# Redesigning a minibinder for a DUF3617 protein

Our target was a DUF3617 domain-containing protein from an unclassified Sphingomonas.

Target sequence: MPRVPLFAALALPLAACGSGGPTVTATNASMAEVATKVADASAGGDMISPGRWEGTMTMHHMQMPDMDKVPPAARAQLERRMGAARPFVSCVTEEEIKAQHGFFTGEDADNKSCRYDHFTMAGGKIDAAMKCTMPTGAMTTAMTGTYSPDAYHMDMASKTEGNAAIGGMSISIDARRAGACRGTPDEH

Starting minibinder: SVEKLKQKAPYNALPIKAYYPVEILIEQGVDKEFVREVIRKLIDQYPGYGKEVKEEFEELEKKL

A model of the two together, with the target as the first chain:
């Protein structure tokens, strides 16, 4: 009577969940390399669908080194208004999804000042960290989130060393696809 | 303008959110030289976000 180990069966259920989507994995990678990989993966159609996207951006934390130099009335306005969720509407085109810039990867793939320590997109999840260097200092950005054809959520945090106006910032973005691009600010 | 930056969320979200403090400082009539210094620091602070972000901050500087 064969006693087949059941341990191999435990791996199959985990592999079956959400494994049909595109996968991107990169470490110590240029912005161009990541943009290319994301564009190639986006051609598979399991990421963001084209259309009218409606969302909000919320700031959870902002550090300004020179906040004590801001007059009290203006400081109160900053504190009151910075935390408010801010709506946005945009048109996401099929061309933009397929383009080298990618929806999630930044706008300038030729940028030599920045590199990803890691970038992963798998199973509807994004996890990335980028470091940029410049003569005046360095910036790190962390991004984690979830996505589907009709919705995404992103948490982003940055820290800037050196001579910076904003030394730290954390934000969240919640968005969903609400229809066709007609009536968006960026519609032609 | 900021509206162009918004069309490319989420990757523009950080510079978009950095833009709003500057607008508030301008609206509140904060010292122009202080605001100009903030803008110039921000232009140098976001090198991974391309020239459109730089241009938007330069447009803010013109409003001083």
């Amino acid at each position: 009577m064969p006693r087949v180990p059941l341990f191999a069966a435990l791996a199959l259920p985990l592999a079956a969940c959400g494994s049909g989507g595109p996968t991107v994995t990169a470490t110590n990678a240029s912005m161009a390399e990541v943009a290319t990989k994301v564009a190639d993966a986006s051609a598979g159609g399991d990421m963001i669908s084209p259309g009218r996207w409606e969302g909000t951006m919320t700031m959870h934390h902002m550090q300004m080194p020179d906040m004590d130099k801001v007059p009290p009335a203006a400081r109160a306005q900053l504190e009151r208004r910075m935390g408010a969720a801010r709506p946005f509407v945009s048109c996401v085109t099929e061309e933009e999804i397929k383009a080298q810039h990618g929806f999630f990867t930044g706008e300038d793939a030729d940028n030599k000042s920045c590199r990803y320590d890691h970038f992963t997109m798998a199973g509807g999840k994004i996890d990335a960290a980028m470091k940029c260097t410049m003569p005046t200092g360095a910036m790190t950005t962390a991004m984690t989130g979830t996505y589907s054809p009709d919705a995404y959520h992103m948490d982003m945090a940055s820290k800037t060393e050196g001579n910076a106006a904003i030394g730290g910032m954390s934000i969240s973005i919640d968005a969903r696809r609400a229809g066709a691009c007609r009536g968006t600010p960026d519609e032609h | 303008s900021v509206e162009k930056l918004k069309q490319k969320a989420p990757y523009n979200a950080l510079p978009i959110k950095a833009y709003y403090p500057v607008e508030i400082l301008i609206e509140q009539g904060v010292d122009k030289e202080f605001v100009r210094e903030v803008i110039r620091k921000l232009i140098d602070q976001y090198p991974g976000y391309g020239k459109e972000v730089k241009e938007e901050f330069e447009e803010l500087e013109k409003k001083l």

All the structures and binding effects I describe were computed, not measured at the bench.

## p.Pro10Tyr, p.Tyr11Gly and p.Ala18Val

These replacements lay in binder helix 2. Pro10 had rested against the target's Phe103, Phe104, Tyr152 and Met154, Tyr11 against Phe103, Gly106 and Glu107, while Ala18 only grazed Ile166 and Met169.

The variant showed reduced predicted binding, so the starting design remained the incumbent. The binder shifted: Tyr10 moved to target residues 104–106, Gly11 made little contact, and Val18 met Met62. Leaving the aromatic patch may have hurt, though I couldn't separate the replacements.

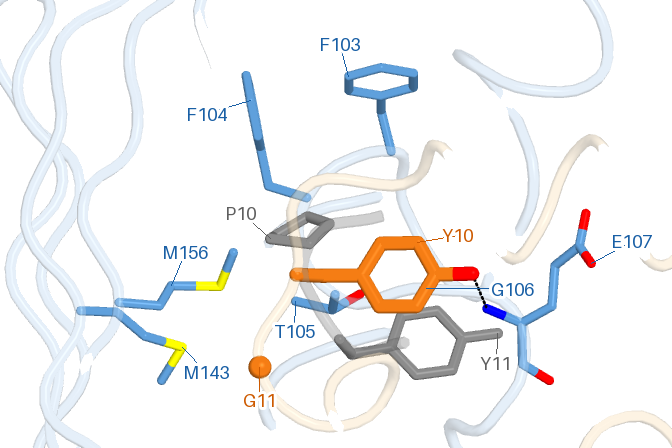
Here are p.Pro10Tyr and p.Tyr11Gly near target Phe103–Glu107, with the old binder overlaid on the new pose, old side chains gray, new ones orange and target residues blue. In every panel, a dashed line is a polar contact in that particular model; some don't hold up in repeat predictions, and the text doesn't count them.

## p.Lys17Met

Binder Lys17, in helix 2, lay against the target's Met57, Met59 and Ile171, close to the positive Arg86.

Following p.Lys17Met, the binder was predicted to bind more strongly, and this became the incumbent. Methionine kept the hydrophobic partners and added contacts with target Thr58 and Arg86. The likely reason was that a neutral chain suited this greasy site and ended the charge repulsion.

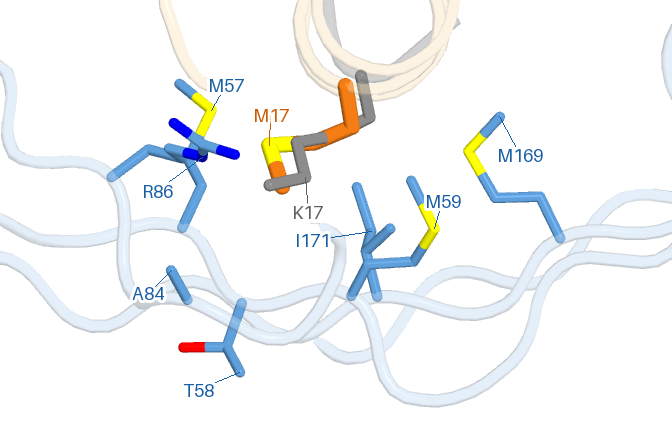
Here is p.Lys17Met among target Met57, Met59, Arg86 and Ile171.

## p.Tyr11Asn and p.Val38Met

In the incumbent, Tyr11 touched the target's Gly106, and Val38, in binder helix 3, skimmed Ala165.

My read of the prediction was probably no real difference in affinity, so the incumbent stayed. Asn11 hydrogen-bonded to the backbone of target Phe104 and Thr105, and Met38 reached Met64 and Ala165. Contacts lost at target Lys69 and Val70 may have offset those additions.

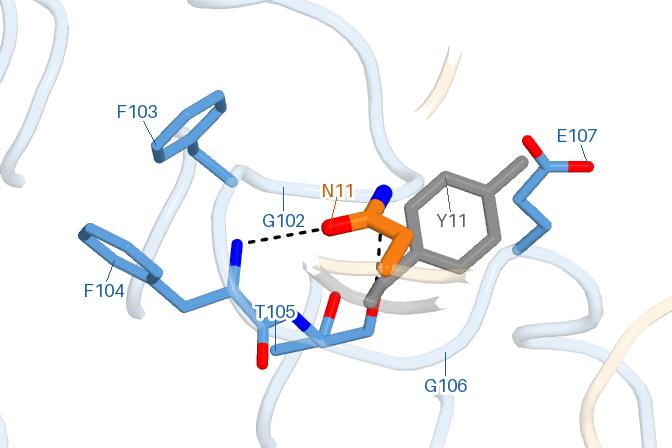
Here is p.Tyr11Asn beside target Phe104, Thr105, Gly106 and Glu107.

## p.Ile16Phe and p.Ile24Tyr

Both replacements put rings on binder helix 2, where Ile16 had touched the target's Met57, and Ile24 its helical Gln77, Leu78 and Arg81.

Against the incumbent, this variant was predicted to be much the weaker binder, and it was dropped. Both rings kept the old partners, but binder Met17 lost target Thr58, Pro21 lost Met59, and Lys6 lost a hydrogen bond to the Pro87 backbone. Extra bulk may have unsettled the helix against the target's strands.

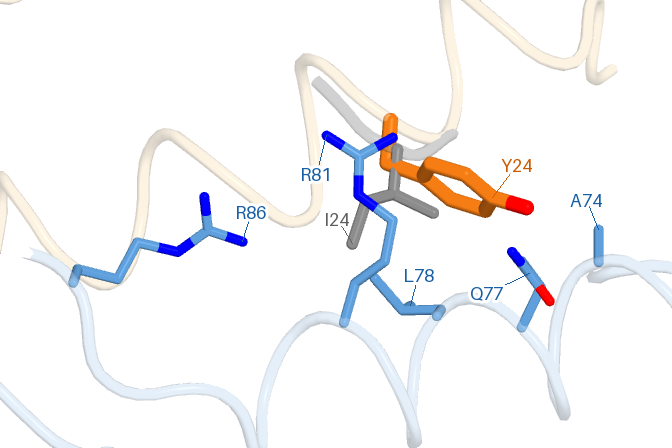
Here is p.Ile24Tyr facing target Gln77, Leu78 and Arg81.

## p.Met17Leu

Binder Met17 spanned target residues 57–59, Arg86 and Ile171.

With p.Met17Leu applied, predicted binding stayed flat, and methionine was retained. Leucine reached the same partners, suggesting that this site favored an uncharged, hydrophobic chain without needing sulfur.

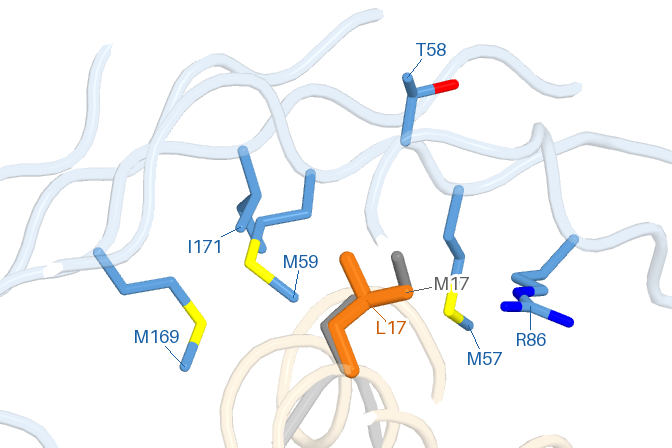
Here is p.Met17Leu among target Met57, Met59, Arg86 and Ile171.

## p.Ile24Tyr and p.Pro47Val

Binder Ile24 faced the target's Gln77, Leu78 and Arg81. Pro47, in helix 3, touched target Met134 and made a backbone hydrogen bond to Asn111.

Predicted affinity did not depart from that of the incumbent, which stayed. Tyr24 kept its partners, while Val47 only brushed target Ser113 and Met134. Since tyrosine was tolerated here, Phe16 became my suspect for the earlier large loss, although neither was tested alone.

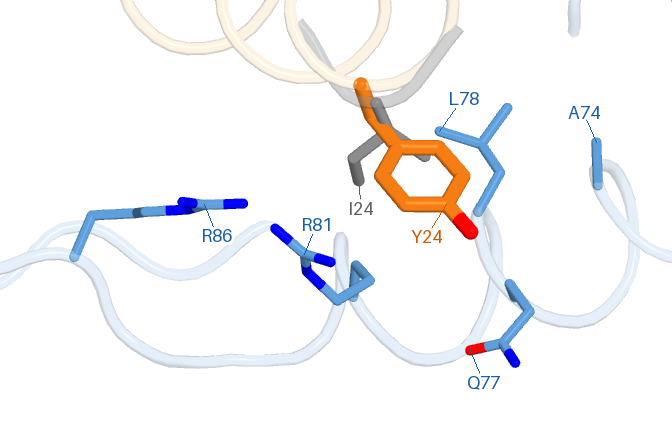
Here is p.Ile24Tyr with target Ala74, Gln77, Leu78 and Arg81.

## p.Ala9Ile, p.Pro21Ala and p.Gly48Phe

Ala9, in the binder's first loop, touched the target's Phe88. Pro21, in helix 2, met Met59 and Met62, and Gly48, in helix 3, hardly engaged the target.

This variant showed improved predicted binding and became the incumbent. Ile9 reached target Met57, Phe88 and Ile173, while Phe48 settled against Cys114, Cys132, Met134 and Met139. Ala21 touched Met62 and Met82, and binder residues 17, 20 and 24 also picked up Met82. Fuller hydrophobic packing probably helped, but no replacement could take sole credit.

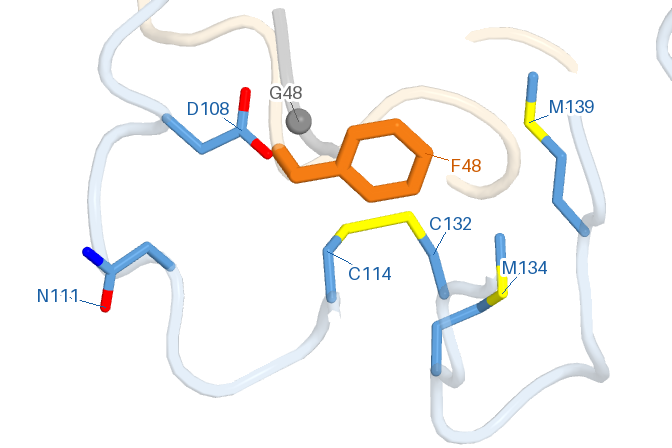
Here is p.Gly48Phe among target Cys114, Cys132, Met134 and Met139.

## p.Lys41Tyr and p.Asp44Tyr

On binder helix 3, Lys41 formed a salt bridge with the target's Asp66 and a hydrogen bond with Asn163. Asp44 just skirted Met134 and Thr136.

After these replacements, the binder was predicted to bind more weakly, so neither was kept. Tyr41 held only target Ala165, and Tyr44 found no stable partner. I suspected the loss of lysine's polar links, which a neutral ring had not reproduced.

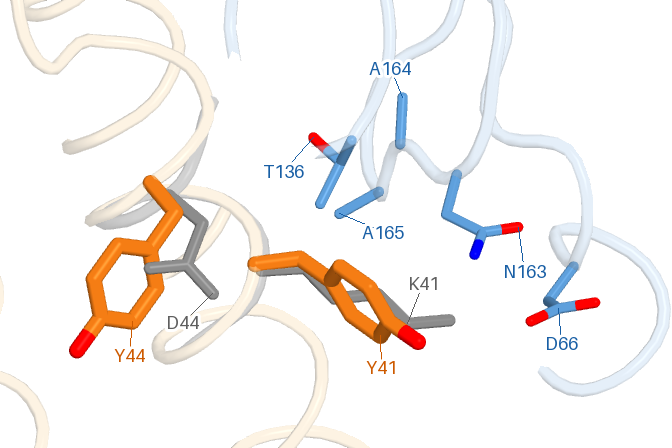
Here are p.Lys41Tyr and p.Asp44Tyr near target Asp66, Thr136, Asn163 and Ala165.

## p.Lys6Arg, p.Lys41Val and p.Phe48Met

Lys6, in binder helix 1, leaned on the target's Phe88. Lys41 linked to Asp66 and Asn163, and Phe48 occupied the patch around Cys132.

I read this prediction as a probable loss in affinity, and the incumbent stood. Met48 still fitted that patch, but Arg6 and Val41 made only glancing contacts. Both variants lacking Lys41 had now declined, which pointed toward its salt bridge and hydrogen bond without isolating them.

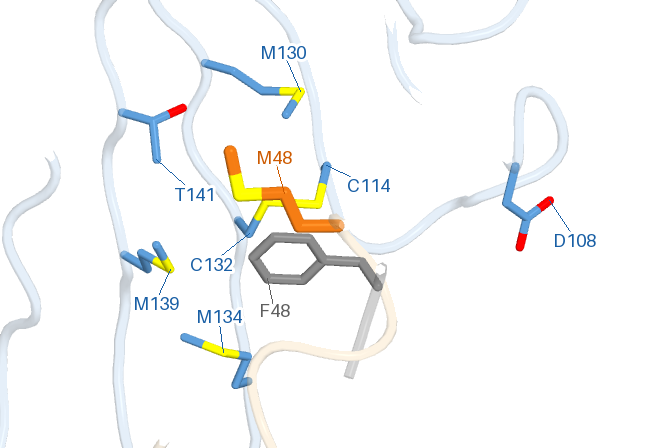
Here is p.Phe48Met among target Cys114, Met130, Cys132, Met139 and Thr141.

## p.Glu27Trp

Glu27, late in binder helix 2, formed a salt bridge with the target's Arg81.

Compared with the incumbent, the variant was probably an equally good binder by prediction, and it wasn't adopted. Tryptophan lay against target Gln77 and Arg81. Either that packing compensated, or the salt bridge had contributed little.

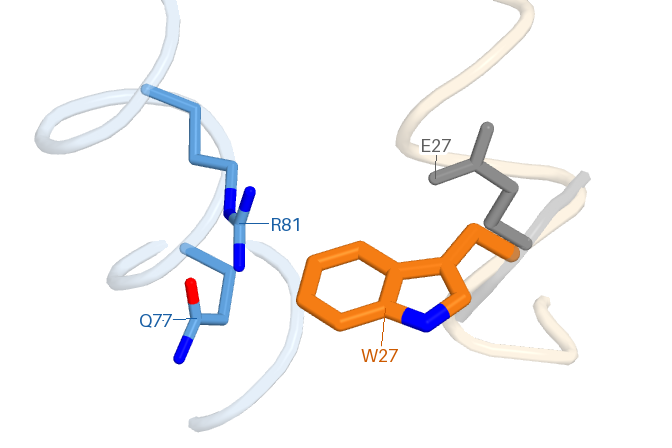
Here is p.Glu27Trp beside target Gln77 and Arg81.

## p.Asn12Tyr and p.Pro47Ser

Asn12, in binder helix 2, had no lasting partner, while Pro47 touched the target's Met134.

With both applied, predicted binding went up, giving us a new incumbent. Yet Tyr12 only brushed target Gly106 and Glu107, and Ser47 only brushed Met134 and Pro135, so their own contacts didn't explain it. The benefit may have been indirect: binder Tyr11 gained target Met31 and Phe104, and Asp44 gained a hydrogen bond to Thr136.

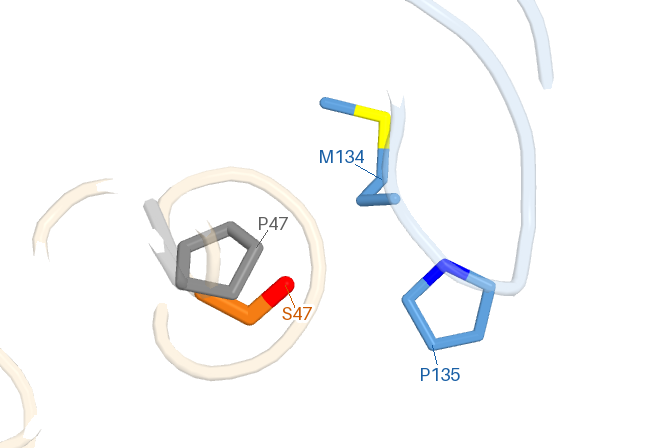
Here is p.Pro47Ser near target Met134 and Pro135.

## p.Ala21Pro, p.Glu27Val and p.Phe48Leu

Binder Ala21 touched the target's Met62 and Met82, Glu27 paired with Arg81, and Phe48 covered Cys114, Cys132, Met134 and Met139.

The affinity prediction was level with the incumbent, which remained. Pro21 kept target Met62, Leu48 kept Cys132 and Met134, and Val27 had no consistent contact. Again the Arg81 salt bridge looked dispensable, although small gains elsewhere might have masked a cost.

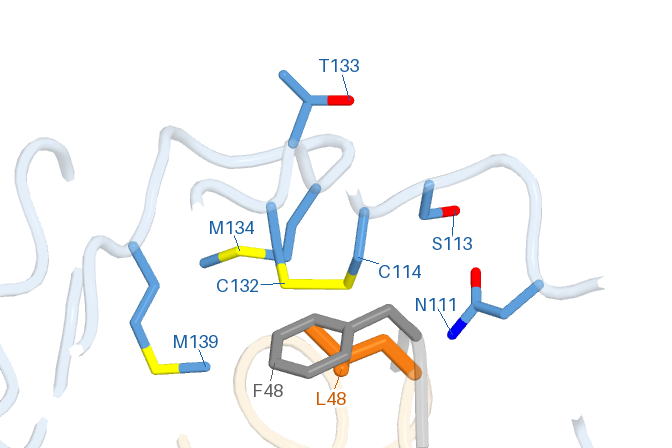
Here is p.Phe48Leu near target Asn111, Cys132 and Met134.

## p.Glu27Asp

This replacement shortened the binder's acidic partner for target Arg81.

The variant showed unchanged predicted binding, so glutamate stayed. Aspartate preserved the salt bridge. With tryptophan and valine also tolerated, position 27 seemed to be a permissive edge of the interface.

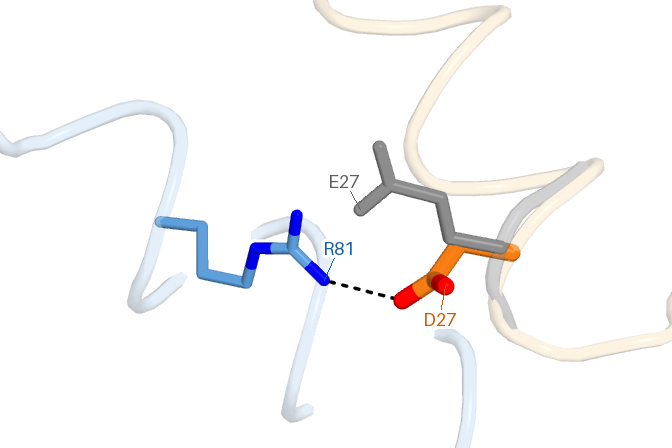
Here is p.Glu27Asp facing target Arg81.

## p.Ile16Leu and p.Phe34Leu

Binder Ile16 touched the target's Met57, while Phe34, in helix 3, lay across Asp66, Lys69 and Val70.

Following these replacements, the binder was predicted to bind as strongly as before, and the incumbent held. Leu16 kept target Met57. Leu34 let go of Val70, but binder Val30 picked it up. Leucine apparently supplied enough hydrophobic surface at both sites.

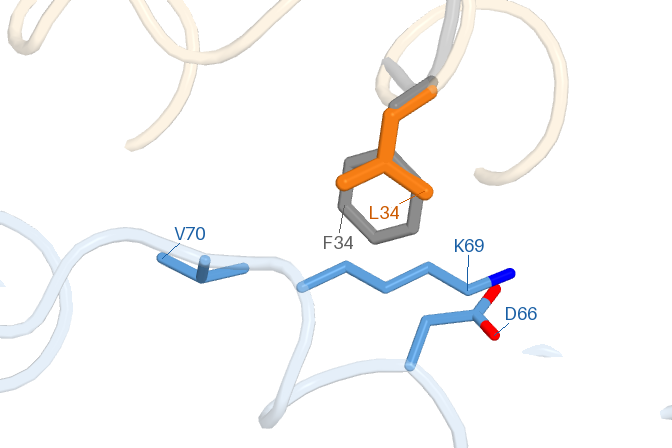
Here is p.Phe34Leu beside target Asp66, Lys69 and Val70.

## p.Ile9His

The binder's loop residue Ile9 nestled against target Met57, Phe88 and Ile173.

My reading of the model was a probable drop in affinity, so isoleucine stayed. Histidine lost those partners and only grazed target Phe103. A polar ring presumably fitted this hydrophobic site poorly, and this time the replacement had been tested alone.

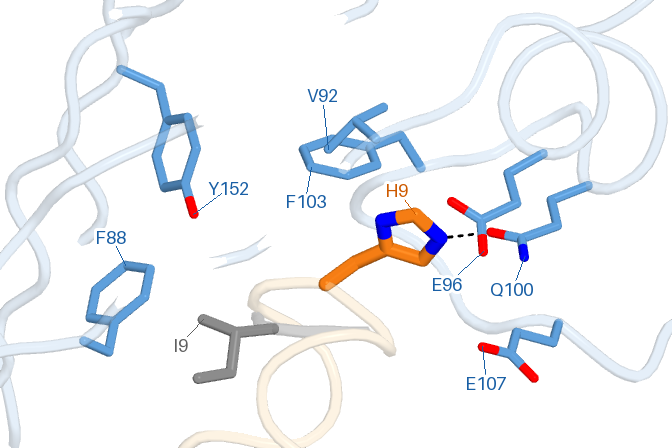
Here is p.Ile9His near target Phe88, Phe103 and Tyr152.

## p.Phe48Gly

Binder Phe48 covered the target's Cys114, Cys132, Met134 and Met139, and its backbone hydrogen-bonded to Asn111.

Beside the incumbent, this reversion was predicted to bind about equally well, and it wasn't carried forward. Glycine kept only the hydrogen bond, while contacts appeared elsewhere, including a backbone bond between binder Tyr11 and target Phe103. So a well-packed ring was dispensable in this background, suggesting that the earlier gain owed more to position 9 or 21.

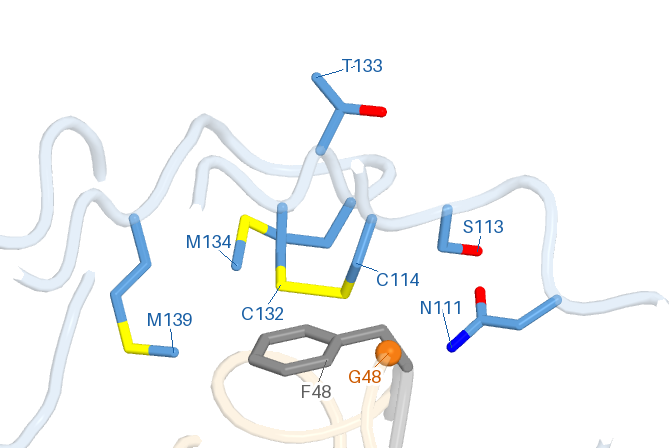
Here is p.Phe48Gly near target Asn111, Cys114, Cys132, Met134 and Met139.

## p.Ile9Gln and p.Tyr11Trp

Binder Ile9 touched the target's Met57, Phe88 and Ile173, and Tyr11 touched Met31 and the loop at 104–106.

When both were applied, predicted binding went down, and the incumbent stayed. Trp11 hydrogen-bonded to the target's Phe104 backbone and reached Met130, Thr141, Met143 and Met156, but Gln9 kept only Phe88. As with histidine, polarity at position 9 was the likelier problem, though I couldn't clear the tryptophan.

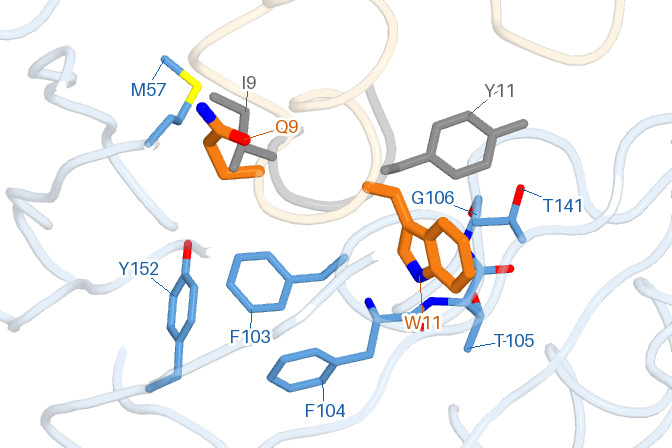
Here are p.Ile9Gln and p.Tyr11Trp near target Met57, Phe104, Thr105 and Thr141.

## p.Lys8Glu and p.Leu14Ile

Lys8, in the binder's first loop, touched the target's Gly106. Leu14, in helix 2, met Met156, Met169 and Ile171.

Predicted affinity matched the incumbent's, so neither replacement was kept. Glu8 hydrogen-bonded to target His101 but approached the like-charged Glu107, effects that may have cancelled. Ile14 lost Met156 while keeping its other hydrophobic partners.

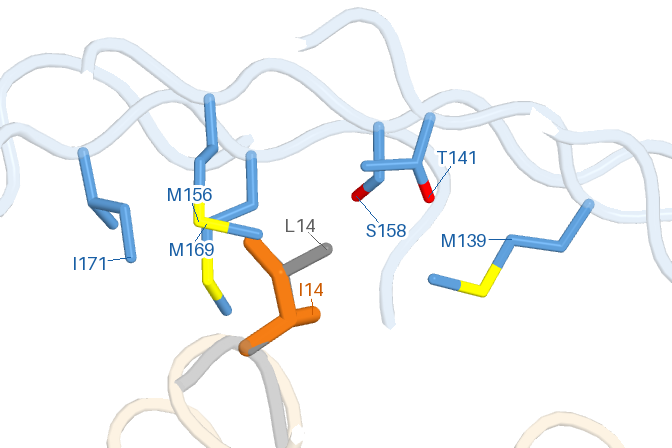
Here is p.Leu14Ile near target Met156, Met169 and Ile171.

## The final design

The best design carried p.Ala9Ile, p.Asn12Tyr, p.Lys17Met, p.Pro21Ala, p.Pro47Ser and p.Gly48Phe. It was predicted to bind far better than the start, with a confidently modelled interface.

Final sequence: SVEKLKQKIPYYALPIMAYYAVEILIEQGVDKEFVREVIRKLIDQYSFYGKEVKEEFEELEKKL

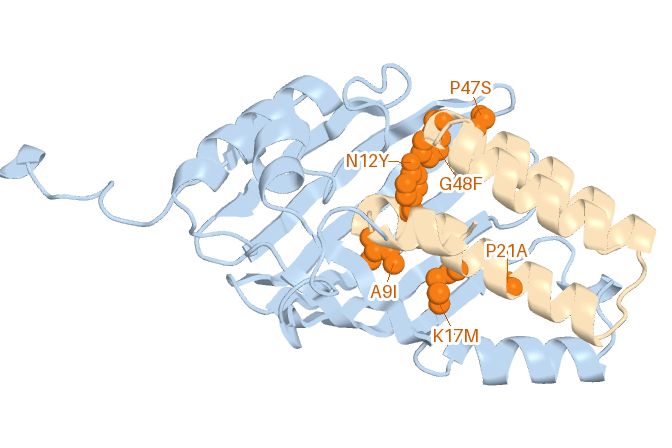
Here is the whole final complex, with the target pale blue, the binder pale orange and side chains that differ from the start as orange spheres.

## What this target wants from a binder

Above all, the predictions favored hydrophobic side chains against the target's methionine-rich strands. The clearest cases were isoleucine at binder position 9, facing Met57, Phe88 and Ile173, and methionine or leucine at 17, facing Met57, Met59 and Ile171. Around these, the favored designs kept Pro10 against the target's aromatic residues and aliphatic chains at 14 and 16.

On binder helix 3, the predictions favored keeping Lys41 for target Asp66 and Asn163, though it was never replaced alone. Gln45 also bonded to the target backbone at Ala165 and Ile166, but went untested. Tyr12 and Ser47 helped as a pair, while positions 27 and 48 accepted very different side chains.

The predictions argued against polar residues at binder position 9 and a positive charge at 17, beside target Arg86. More tentatively, they disfavored a bulky ring at 16 and replacing Pro10 and Tyr11 together.